The starting design was an antibody Fv modelled against a DUF6291 domain-containing protein. Its heavy chain (HC) faced a largely acidic surface, and its light chain (LC) lay against a more hydrophobic one. Every structure and every effect on binding described here was computed, not measured.

Target sequence: MPEIKEKHPSWFKLKIERRQLIKQLPPETAVNVLLACWEYLETCEIPDTLQLLEKIAFSAFFPDMEEAWQRYEQRVNAKRNKSVDIDR

Starting design: VH: EVQLVQSGAEVKKPGASVKVSCKASGYTITDSYMHWVRQAPGQGLEWIGGINPRFGTPYYRRKFQGRVTMTADTSTSTVYMELSSLRSEDTAVYYCARQKKYDRRRKRYFDYWGQGTLVTVSS VL: DVQVTQSPSSLSASVGDRVTITCRSSQSLLLSKGMNELSWYLHKPGKAPQLLIYDASNRASGVPDRFSGSGSGTDFTLTISSLQPEDFATYYCLQYFASPNTFGQGTKVEIK

Structure prediction before any mutation:
């Protein structure tokens, strides 16, 4: 029986109202922000390298990534409480 | 118990380089960031830069870019800072400090510090 | 870069006094509700700095109850409710919201 092997959320919402935030960033900055978001999603680590513009943009996405982590943690807690593997 | 033990004091001439080590024990260094902070005589604390030991990727304050190199050796649990082209204003006590990586309890701070390494740059 | 400015630069106080130190940031340090990326440190000559407060208001392990932090956004305060002999030191705030991390200039607390 497969157990839960996922160690982190696999996705977070990219809401359409964030479009204008991304459009106003230099392309390299926008890429850095998205990479920082995925690093947070994978590791629960806030990158220590973000400069001010990058960090402001990252912080705008932060609630959406926290929602993904909360969803993941709720799912893991539910499986731990059941003690039985559940088919996906 | 977490400990950060730094290499001993150094006396250098202008134009030389210095390499300070910071040996960690009590935790796995790839689980945290390592930062370097200095204090020149009569001055406050100044952040120099940091490194993510998991990837060996350093990041530096702009004023040190080009003169500083930070590296990590995970096999010896040691982080290094090398500062080149030394000037008299680089005379300072240099500290390594651990930054615990963020977790869901939001602990992002410098919780353990090395004892400091005095670097004196004089003719 | 994000600038943080402490006030006062120095102060004289007696054992038992209530001491307040402020730190003002050029940018909001608020990452999320209840989480401001600012910490406070105590530093004595010849010793390593010691963490007192993280995320603006959380006391680090082993730090006495007389130390407290407050504030949000751009304005932060460290309070020592009843100053003890071991508290005469220089205090620094640190913002870690954005790289480069920056310290305040320090506040020296001296015995009166």
């Amino acid at each position: 029986m497969p157990e839960i092997k996922e160690k982190h959320p696999s996705w977070f919402k990219l809401k359409i109202e964030r479009r204008q935030l991304i459009k106003q960033l230099p392309p390299e900055t926008a890429v850095n922000v998205l990479l920082a978001c995925w690093e947070y999603l994978e590791t629960c680590e806030i990158p220590d390298t973000l400069q001010l513009l990058e960090k402001i943009a990252f912080s705008a996405f932060f609630p959406d990534m926290e929602e993904a982590w909360q969803r993941y943690e709720q799912r893991v807690n539910a499986k731990r409480n059941k003690s039985v593997d559940i088919d996906r | 118990e977490v400990q950060l033990v730094q290499s001993g004091a150094e006396v250098k001439k202008p134009g030389a380089s210095v390499k300070v080590s910071c040996k960690a024990s009590g935790y796995t260094i790839t689980d945290s960031y390592m930062h370097w902070v200095r204090q020149a005589p009569g001055q406050g604390l100044e952040w120099i830069g940091g490194i993510n030991p998991r990837f060996g990727t350093p990041y530096y304050r702009r004023k040190f870019q080009g003169r500083v190199t930070m590296t990590a050796d995970t096999s010896t649990s040691t982080v290094y800072m090398e500062l080149s082209s030394l000037r008299s204003e680089d005379t300072a006590v240099y500290y390594c400090a651990r930054q615990k990586k963020y977790d869901r309890r939001r602990k992002r701070y410098f919780d353990y510090w090395g004892q400091g390494t005095l670097v004196t740059v004089s003719s | 870069d994000v600038q943080v400015t402490q006030s006062p630069s120095s102060l004289s106080a007696s054992v038992g006094d209530r001491v307040t130190i402020t730190c003002r940031s050029s940018q909001s340090l608020l990452l999320s509700k209840g989480m401001n990326e600012l910490s406070w440190y105590l530093h004595k000559p010849g010793k390593a700095p010691q963490l007192l407060i993280y995320d603006a208001s959380n006391r680090a392990s082993g730090v006495p109850d007389r130390f407290s932090g407050s504030g949000s956004g751009t304005d932060f305060t460290l309070t020592i409710s009843s100053l003890q002999p071991e508290d005469f030191a220089t205090y620094y705030c640190l913002q870690y919201f954005a790289s480069p991390n920056t310290f305040g200039q320090g506040t020296k607390v001296e015995i009166k």

Residues are numbered sequentially along each chain, and those without an HC or LC label belong to the target. HC Arg54 and HC Lys101 formed salt bridges with Glu45, HC Arg108 with Asp48, and HC Arg104 with Glu66 and Glu73. LC CDR3 ran along Thr49, Leu50, Leu52 and Lys55, while LC CDR1 covered Phe58, Ser59 and Phe62. Each mutant was compared with the parent sequence, meaning the best design up to that point.

## Mutant 1: LC Phe97Glu

The LC Phe97Glu mutant's predicted affinity sank far below that of the parent sequence. The phenylalanine had rested against Leu52 and Lys55, with a backbone hydrogen bond to the latter, and the mutant could not be placed reliably. Although glutamate can pair with lysine, this site seemed to need a nonpolar surface.

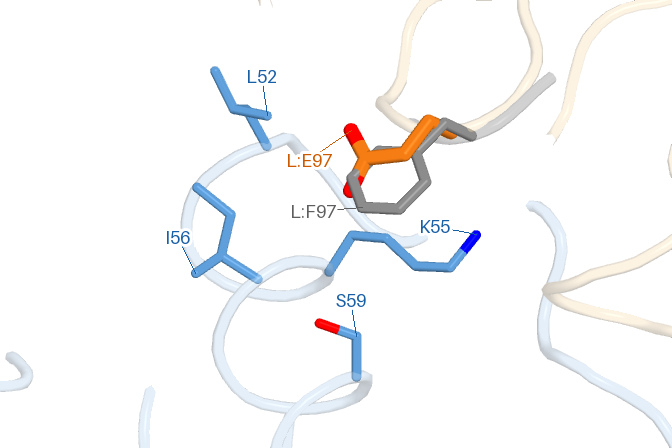
LC Phe97Glu is overlaid on the parent pose, with the old side chain gray, the new one orange, and target Leu52, Lys55, Ile56 and Ser59 blue. Dashes in these pictures mark polar contacts in a single prediction; the description keeps to bonds found in a majority of the models.

## Mutant 2: HC Arg54Leu

Checked in silico, HC Arg54Leu looked like a major downgrade. The CDR2 arginine had formed a salt bridge with Glu45, which leucine cannot do. No dependable pose emerged, possibly because that charge pair had helped to orient the starting design.

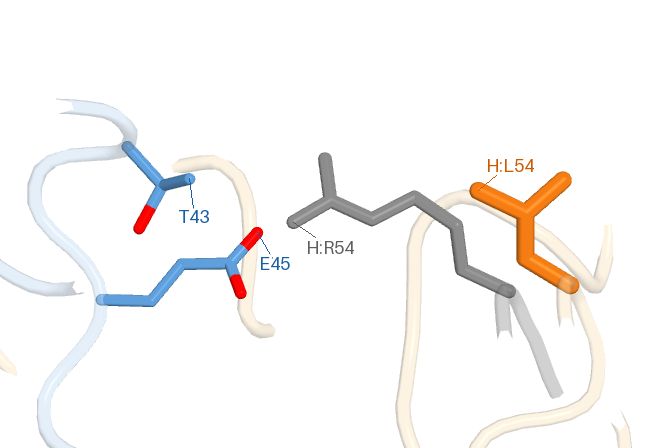
HC Arg54Leu is overlaid on the parent pose beside target Thr43 and Glu45.

## Mutant 3: HC Arg108His, LC Ala98Ser, LC Ser99Asp

With HC Arg108His, LC Ala98Ser and LC Ser99Asp, binding was expected to be far weaker than the parent's. The arginine had touched Ile46 and paired with Asp48, the alanine had met Leu52, and the serine had lain against Thr49. The mutant's placement was uncertain. Removing positive charge and adding negative charge near Asp48 may have hurt, but the three effects were not separable.

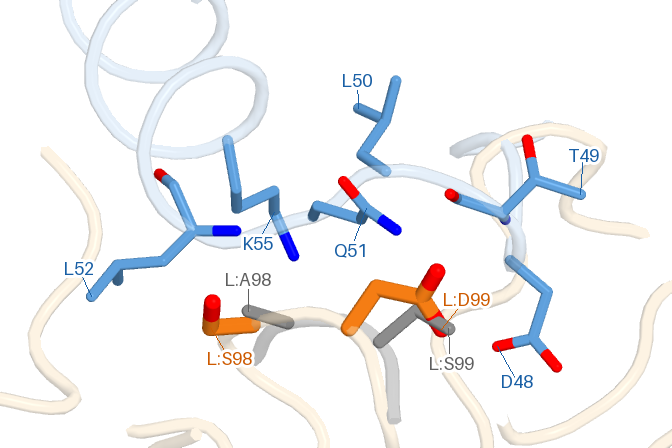
LC Ser99Asp and LC Ala98Ser are superposed on the parent pose near target Asp48 to Leu52 and Lys55.

## Mutant 4: HC Tyr59Lys, Gln99His, Arg104His

HC Tyr59Lys, Gln99His and Arg104His yielded a binder predicted to grip about as firmly as the parent sequence, which was retained. HC Lys59 kept Thr49 but let go of Asp48, and HC His104 lost the arginine's contacts with Cys44, Glu66, Trp69 and Glu73. HC His99 gained a hydrogen bond to Asp48, and both it and HC His35 packed against that residue, perhaps offsetting the losses.

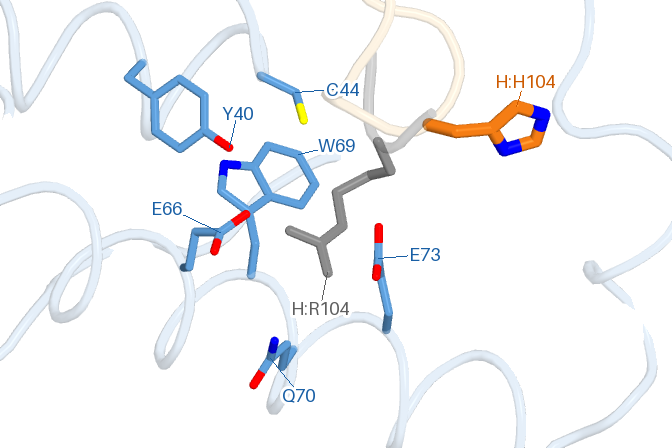
HC Arg104His is shown with target Tyr40, Cys44, Glu66, Trp69, Gln70 and Glu73.

## Mutant 5: HC Arg104Tyr

The computed verdict on HC Arg104Tyr was much poorer binding. Tyrosine could not reproduce the salt bridges to Glu66 and Glu73, and the complex was poorly defined. Lost charge was probably only part of the reason, since histidine had been tolerated here alongside two other mutations. The bulkier ring or the lack of compensating contacts may also have mattered.

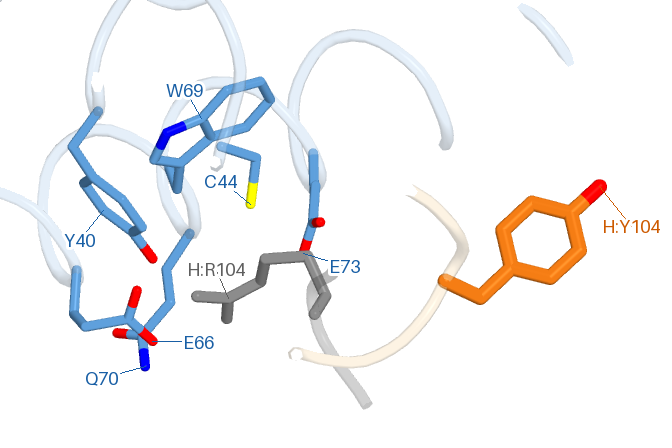
HC Arg104Tyr is overlaid on the parent pose near target Cys44, Glu66, Trp69 and Glu73.

## Mutant 6: LC Ser99Asp

As a result of LC Ser99Asp alone, predicted affinity decreased sharply. The serine had sat against Thr49, its backbone hydrogen-bonded to that of Leu50, whereas the mutant found no convincing pose. A carboxylate was plausibly hard to accommodate so close to the target backbone and Asp48.

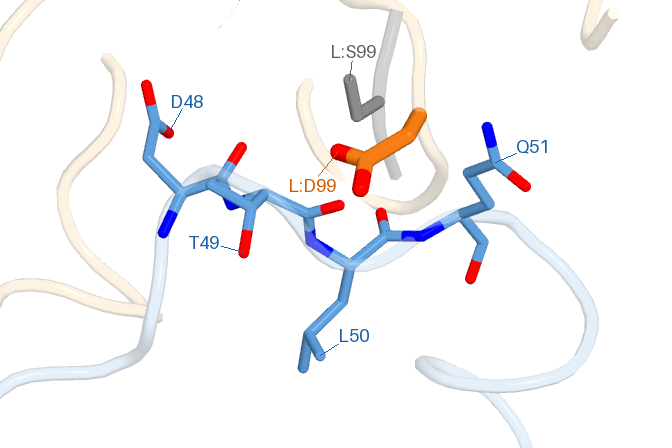
LC Ser99Asp is superposed on the parent pose beside target Asp48, Thr49, Leu50 and Gln51.

## Mutant 7: LC Ala98Phe

The LC Ala98Phe mutant's modelled affinity fell below the parent's. The alanine methyl group had packed against Leu52, and no reliable arrangement was found with phenylalanine. The ring may have been too large, despite having a hydrophobic neighbor.

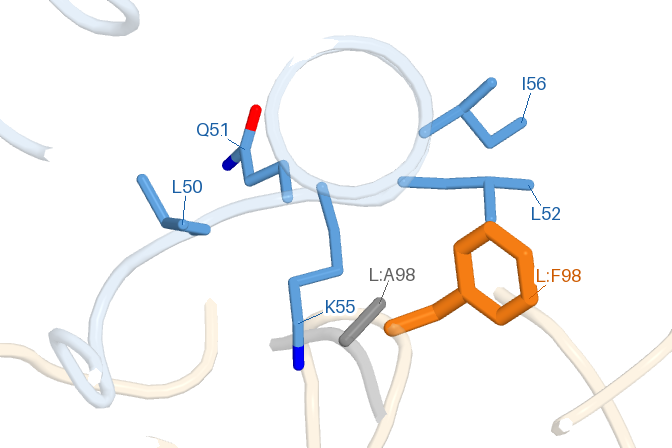
LC Ala98Phe is overlaid on the parent pose near target Leu50, Gln51, Leu52, Lys55 and Ile56.

## Mutant 8: LC Met35Ile

In silico, LC Met35Ile appeared to be a downgrade. The methionine had only grazed Ile46, and the mutant's position on the target was uncertain. So marginal a contact did not explain the loss.

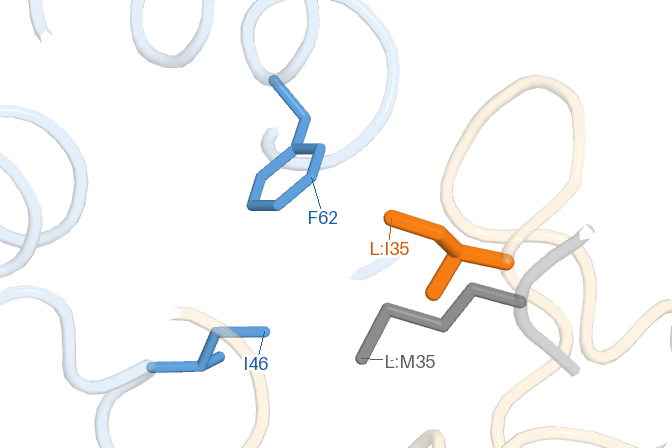
LC Met35Ile is shown with target Ile46 and Phe62.

## Mutant 9: LC Ser32Leu

For LC Ser32Leu, binding was expected to be stronger than the parent's, and the mutation was carried forward. Both residues contacted Phe62, but leucine presumably offered the aromatic ring a broader nonpolar surface. Elsewhere, HC Tyr33 gained a hydrogen bond to Glu45.

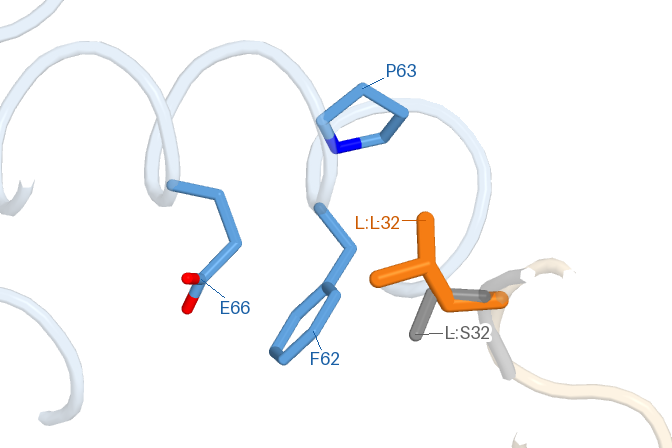
LC Ser32Leu is shown with target Phe62, Pro63 and Glu66.

## Mutant 10: HC Gln99Arg

HC Gln99Arg gave a binder predicted to hold the target more firmly, and it became the parent sequence. Like the glutamine, the arginine only brushed Asp48, and the bond from HC Tyr33 to Glu45 disappeared. Direct contacts did not account for the gain, though longer-range attraction to the acidic surface might have contributed.

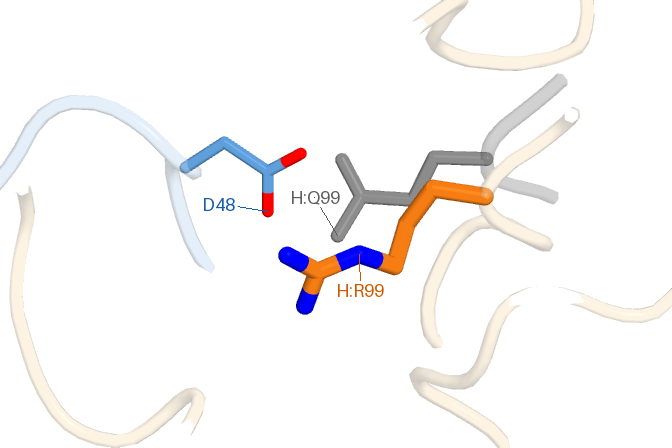
HC Gln99Arg is shown beside target Asp48.

## Mutant 11: HC His35Tyr

The net prediction for HC His35Tyr was improved binding, so it was kept. The histidine's hydrogen bond to Asp48 vanished, and tyrosine made no lasting contact of its own. HC Lys101 gained a salt bridge to Asp48 as HC Arg108 lost one, while HC Tyr33 met Pro47 and HC Phe55 met Glu39. The benefit therefore seemed indirect, arising from a rearranged HC interface.

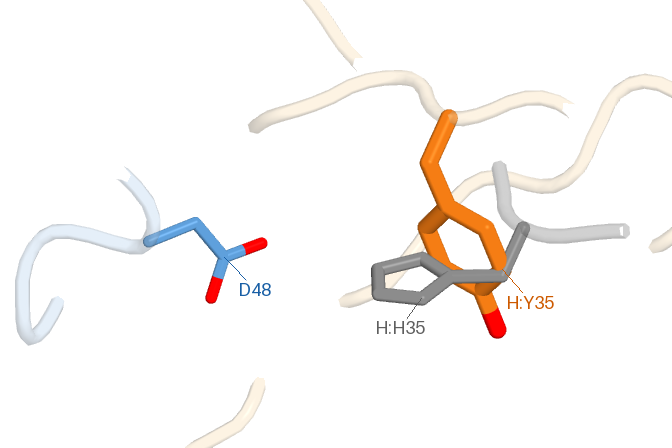
HC His35Tyr is shown with target Asp48.

## Mutant 12: LC Ala98Leu

With LC Ala98Leu, computed affinity dropped steeply. Leucine kept the contact with Leu52 and also reached Lys55, but LC Val2 lost Leu52 and HC Tyr102 lost Ile46. Together with the phenylalanine result, this suggested that bulk here disturbed the seating of the Fv.

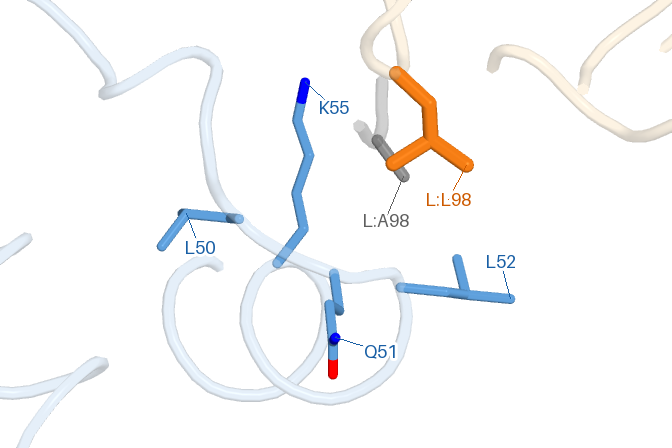
LC Ala98Leu is shown with target Leu50, Gln51, Leu52 and Lys55.

## Mutant 13: HC Arg99Ala, LC Glu37Asp, LC Ser99Met

The predicted affinity of the HC Arg99Ala, LC Glu37Asp and LC Ser99Met mutant fell far below the parent's. In the parent sequence, HC Arg99 by now formed a salt bridge with Asp48, LC Glu37 paired with Lys55, and LC Ser99 lay along Thr49 and Leu50. No trustworthy pose remained. The missing charge, the shorter acid and the larger side chain could each have contributed.

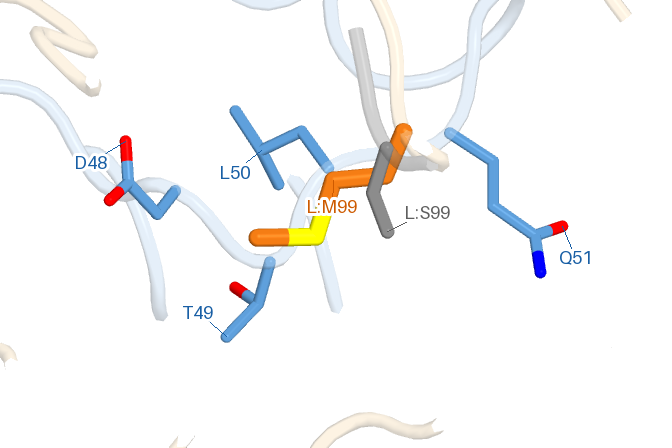
LC Ser99Met is overlaid on the parent pose beside target Asp48, Thr49, Leu50 and Gln51.

## Mutant 14: HC Ser32Ala, Tyr59Phe, Tyr102Phe

Modelled together, HC Ser32Ala, Tyr59Phe and Tyr102Phe looked like a step down. Each removed a hydroxyl group. HC Ala32 lost a faint contact with Glu45, and HC Phe59 kept its packing but not its hydrogen bond to Asp48. HC Phe102 gave up Tyr40, Ile46 and a hydrogen bond to Glu66, and merely skimmed Cys44. Losing donors to acidic residues was a likely cause, though no single mutation could be blamed.

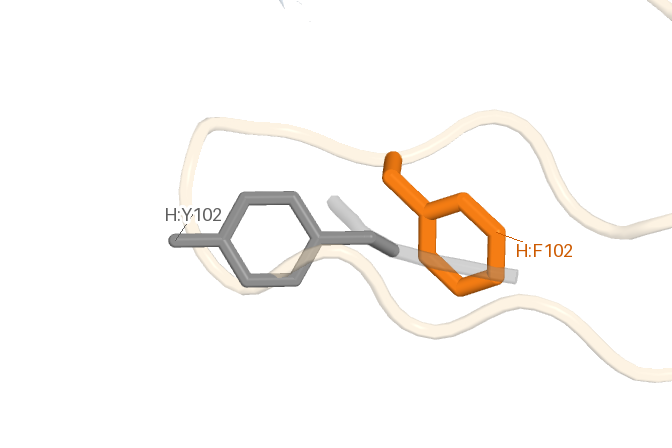
HC Tyr102Phe is shown with the parent laid onto the new pose and no target residue near enough to draw.

## Mutant 15: HC Asn52Ser, HC Arg99Gln, LC Phe97Asp

For HC Asn52Ser, HC Arg99Gln and LC Phe97Asp, much weaker binding was expected. The original residues had supplied a hydrogen bond to Glu39, a salt bridge to Asp48, and packing against Leu52 and Lys55, respectively. The mutant had no well-defined placement. This echoed the earlier acidic replacement of LC Phe97, although the HC mutations may have shared responsibility.

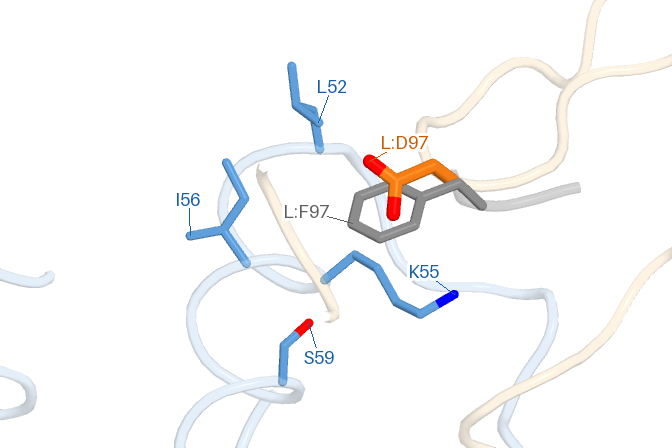
LC Phe97Asp is superposed on the parent pose near target Leu52, Lys55, Ile56 and Ser59.

## Mutant 16: HC Phe55Arg, Tyr59Thr, Asp103Asn

HC Phe55Arg, Tyr59Thr and Asp103Asn produced a binder with a firmer predicted grip, and all three were carried forward. HC Arg55 turned a packing contact with Glu39 into a salt bridge. HC Asn103, unlike the aspartate, settled against Cys44 and hydrogen-bonded to its backbone, whereas HC Thr59 lost Asp48 and scarcely reached Thr49. HC Lys101 also bonded to the Ile46 backbone, and HC Arg106 paired with Glu45. A more positive HC plausibly suited this surface, but individual contributions were unresolved.

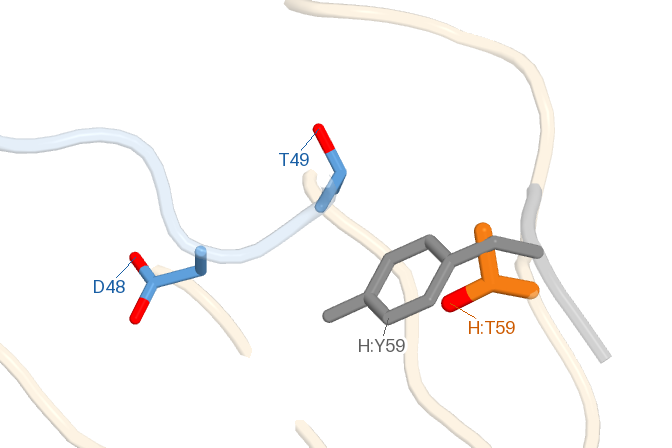
HC Tyr59Thr is shown with target Asp48 and Thr49.

## Mutant 17: HC Arg99Gln

The computed outcome of the HC Arg99Gln reversion was poorer binding. Glutamine made no persistent contact in place of the salt bridge to Asp48, and HC Lys101 lost its hydrogen bonds to the backbone of Ile46 and Pro47. The arginine thus appeared both to engage Asp48 and to position the neighboring part of HC CDR3.

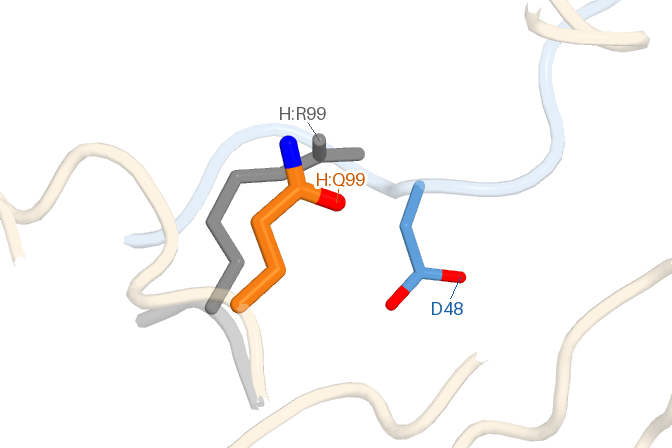
HC Arg99Gln is shown beside target Asp48.

## Mutant 18: LC Leu31Ser

As a result of LC Leu31Ser, predicted affinity decreased. Leucine had touched Ile46, Ser59 and Phe62, and serine held none of them. LC Leu32 picked up Ile46 and Phe58, apparently too little to compensate, while HC Lys101 and HC Asn103 lost packing contacts. A small polar residue seemed unable to cover this hydrophobic patch.

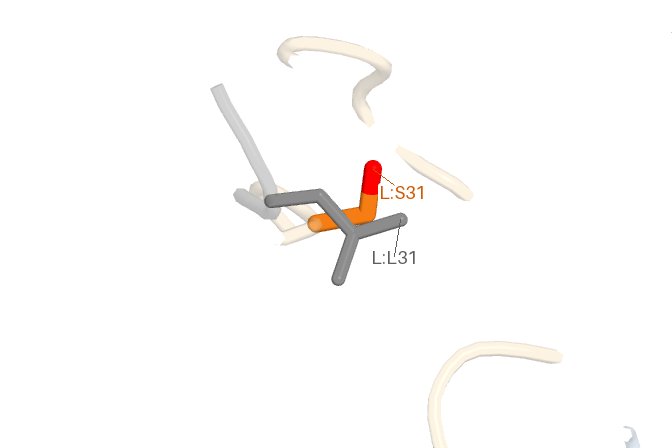
LC Leu31Ser is shown with the parent laid onto the new pose and no target residue within drawing distance.

## The final design and the target's preferences

The best design was mutant 16, which was predicted to bind far better than the start and had a confidently modelled interface. It carried HC His35Tyr, Phe55Arg, Tyr59Thr, Gln99Arg and Asp103Asn, together with LC Ser32Leu.

Final design: VH: EVQLVQSGAEVKKPGASVKVSCKASGYTITDSYMYWVRQAPGQGLEWIGGINPRRGTPTYRRKFQGRVTMTADTSTSTVYMELSSLRSEDTAVYYCARRKKYNRRRKRYFDYWGQGTLVTVSS VL: DVQVTQSPSSLSASVGDRVTITCRSSQSLLLLKGMNELSWYLHKPGKAPQLLIYDASNRASGVPDRFSGSGSGTDFTLTISSLQPEDFATYYCLQYFASPNTFGQGTKVEIK

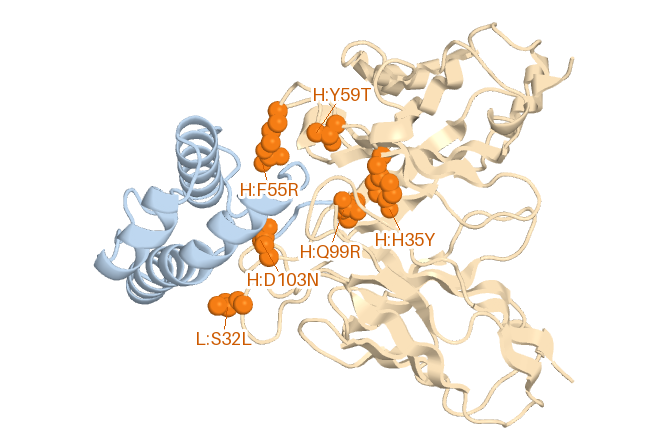
The final complex is shown with the target pale blue, the binder pale orange, and side chains that differ from the start as orange spheres.

The predictions favored positive side chains opposite the target's acids: HC Arg55 at Glu39, HC Arg99 and HC Lys101 at Asp48, HC Arg104 at Glu66 and Glu73, and HC Arg106 at Glu45 and Asp87. Hydrogen bonds from HC Lys101 and HC Asn103 to the target backbone accompanied these pairs, and HC Tyr35 seemed to help indirectly. On the LC side, they favored nonpolar cover, with LC Leu31 and LC Leu32 over Phe62 and LC Phe97 against Leu52 and Lys55. Small residues, LC Ala98 and LC Ser99, suited the close approach to the stretch from Thr49 to Leu52.

The predictions disfavored acids in place of LC Phe97 or LC Ser99, bulk at LC Ala98, serine at LC Leu31 and isoleucine at LC Met35. They also weighed against replacing HC Arg54, HC Arg99 or HC Arg104 with a neutral residue in the absence of compensating contacts.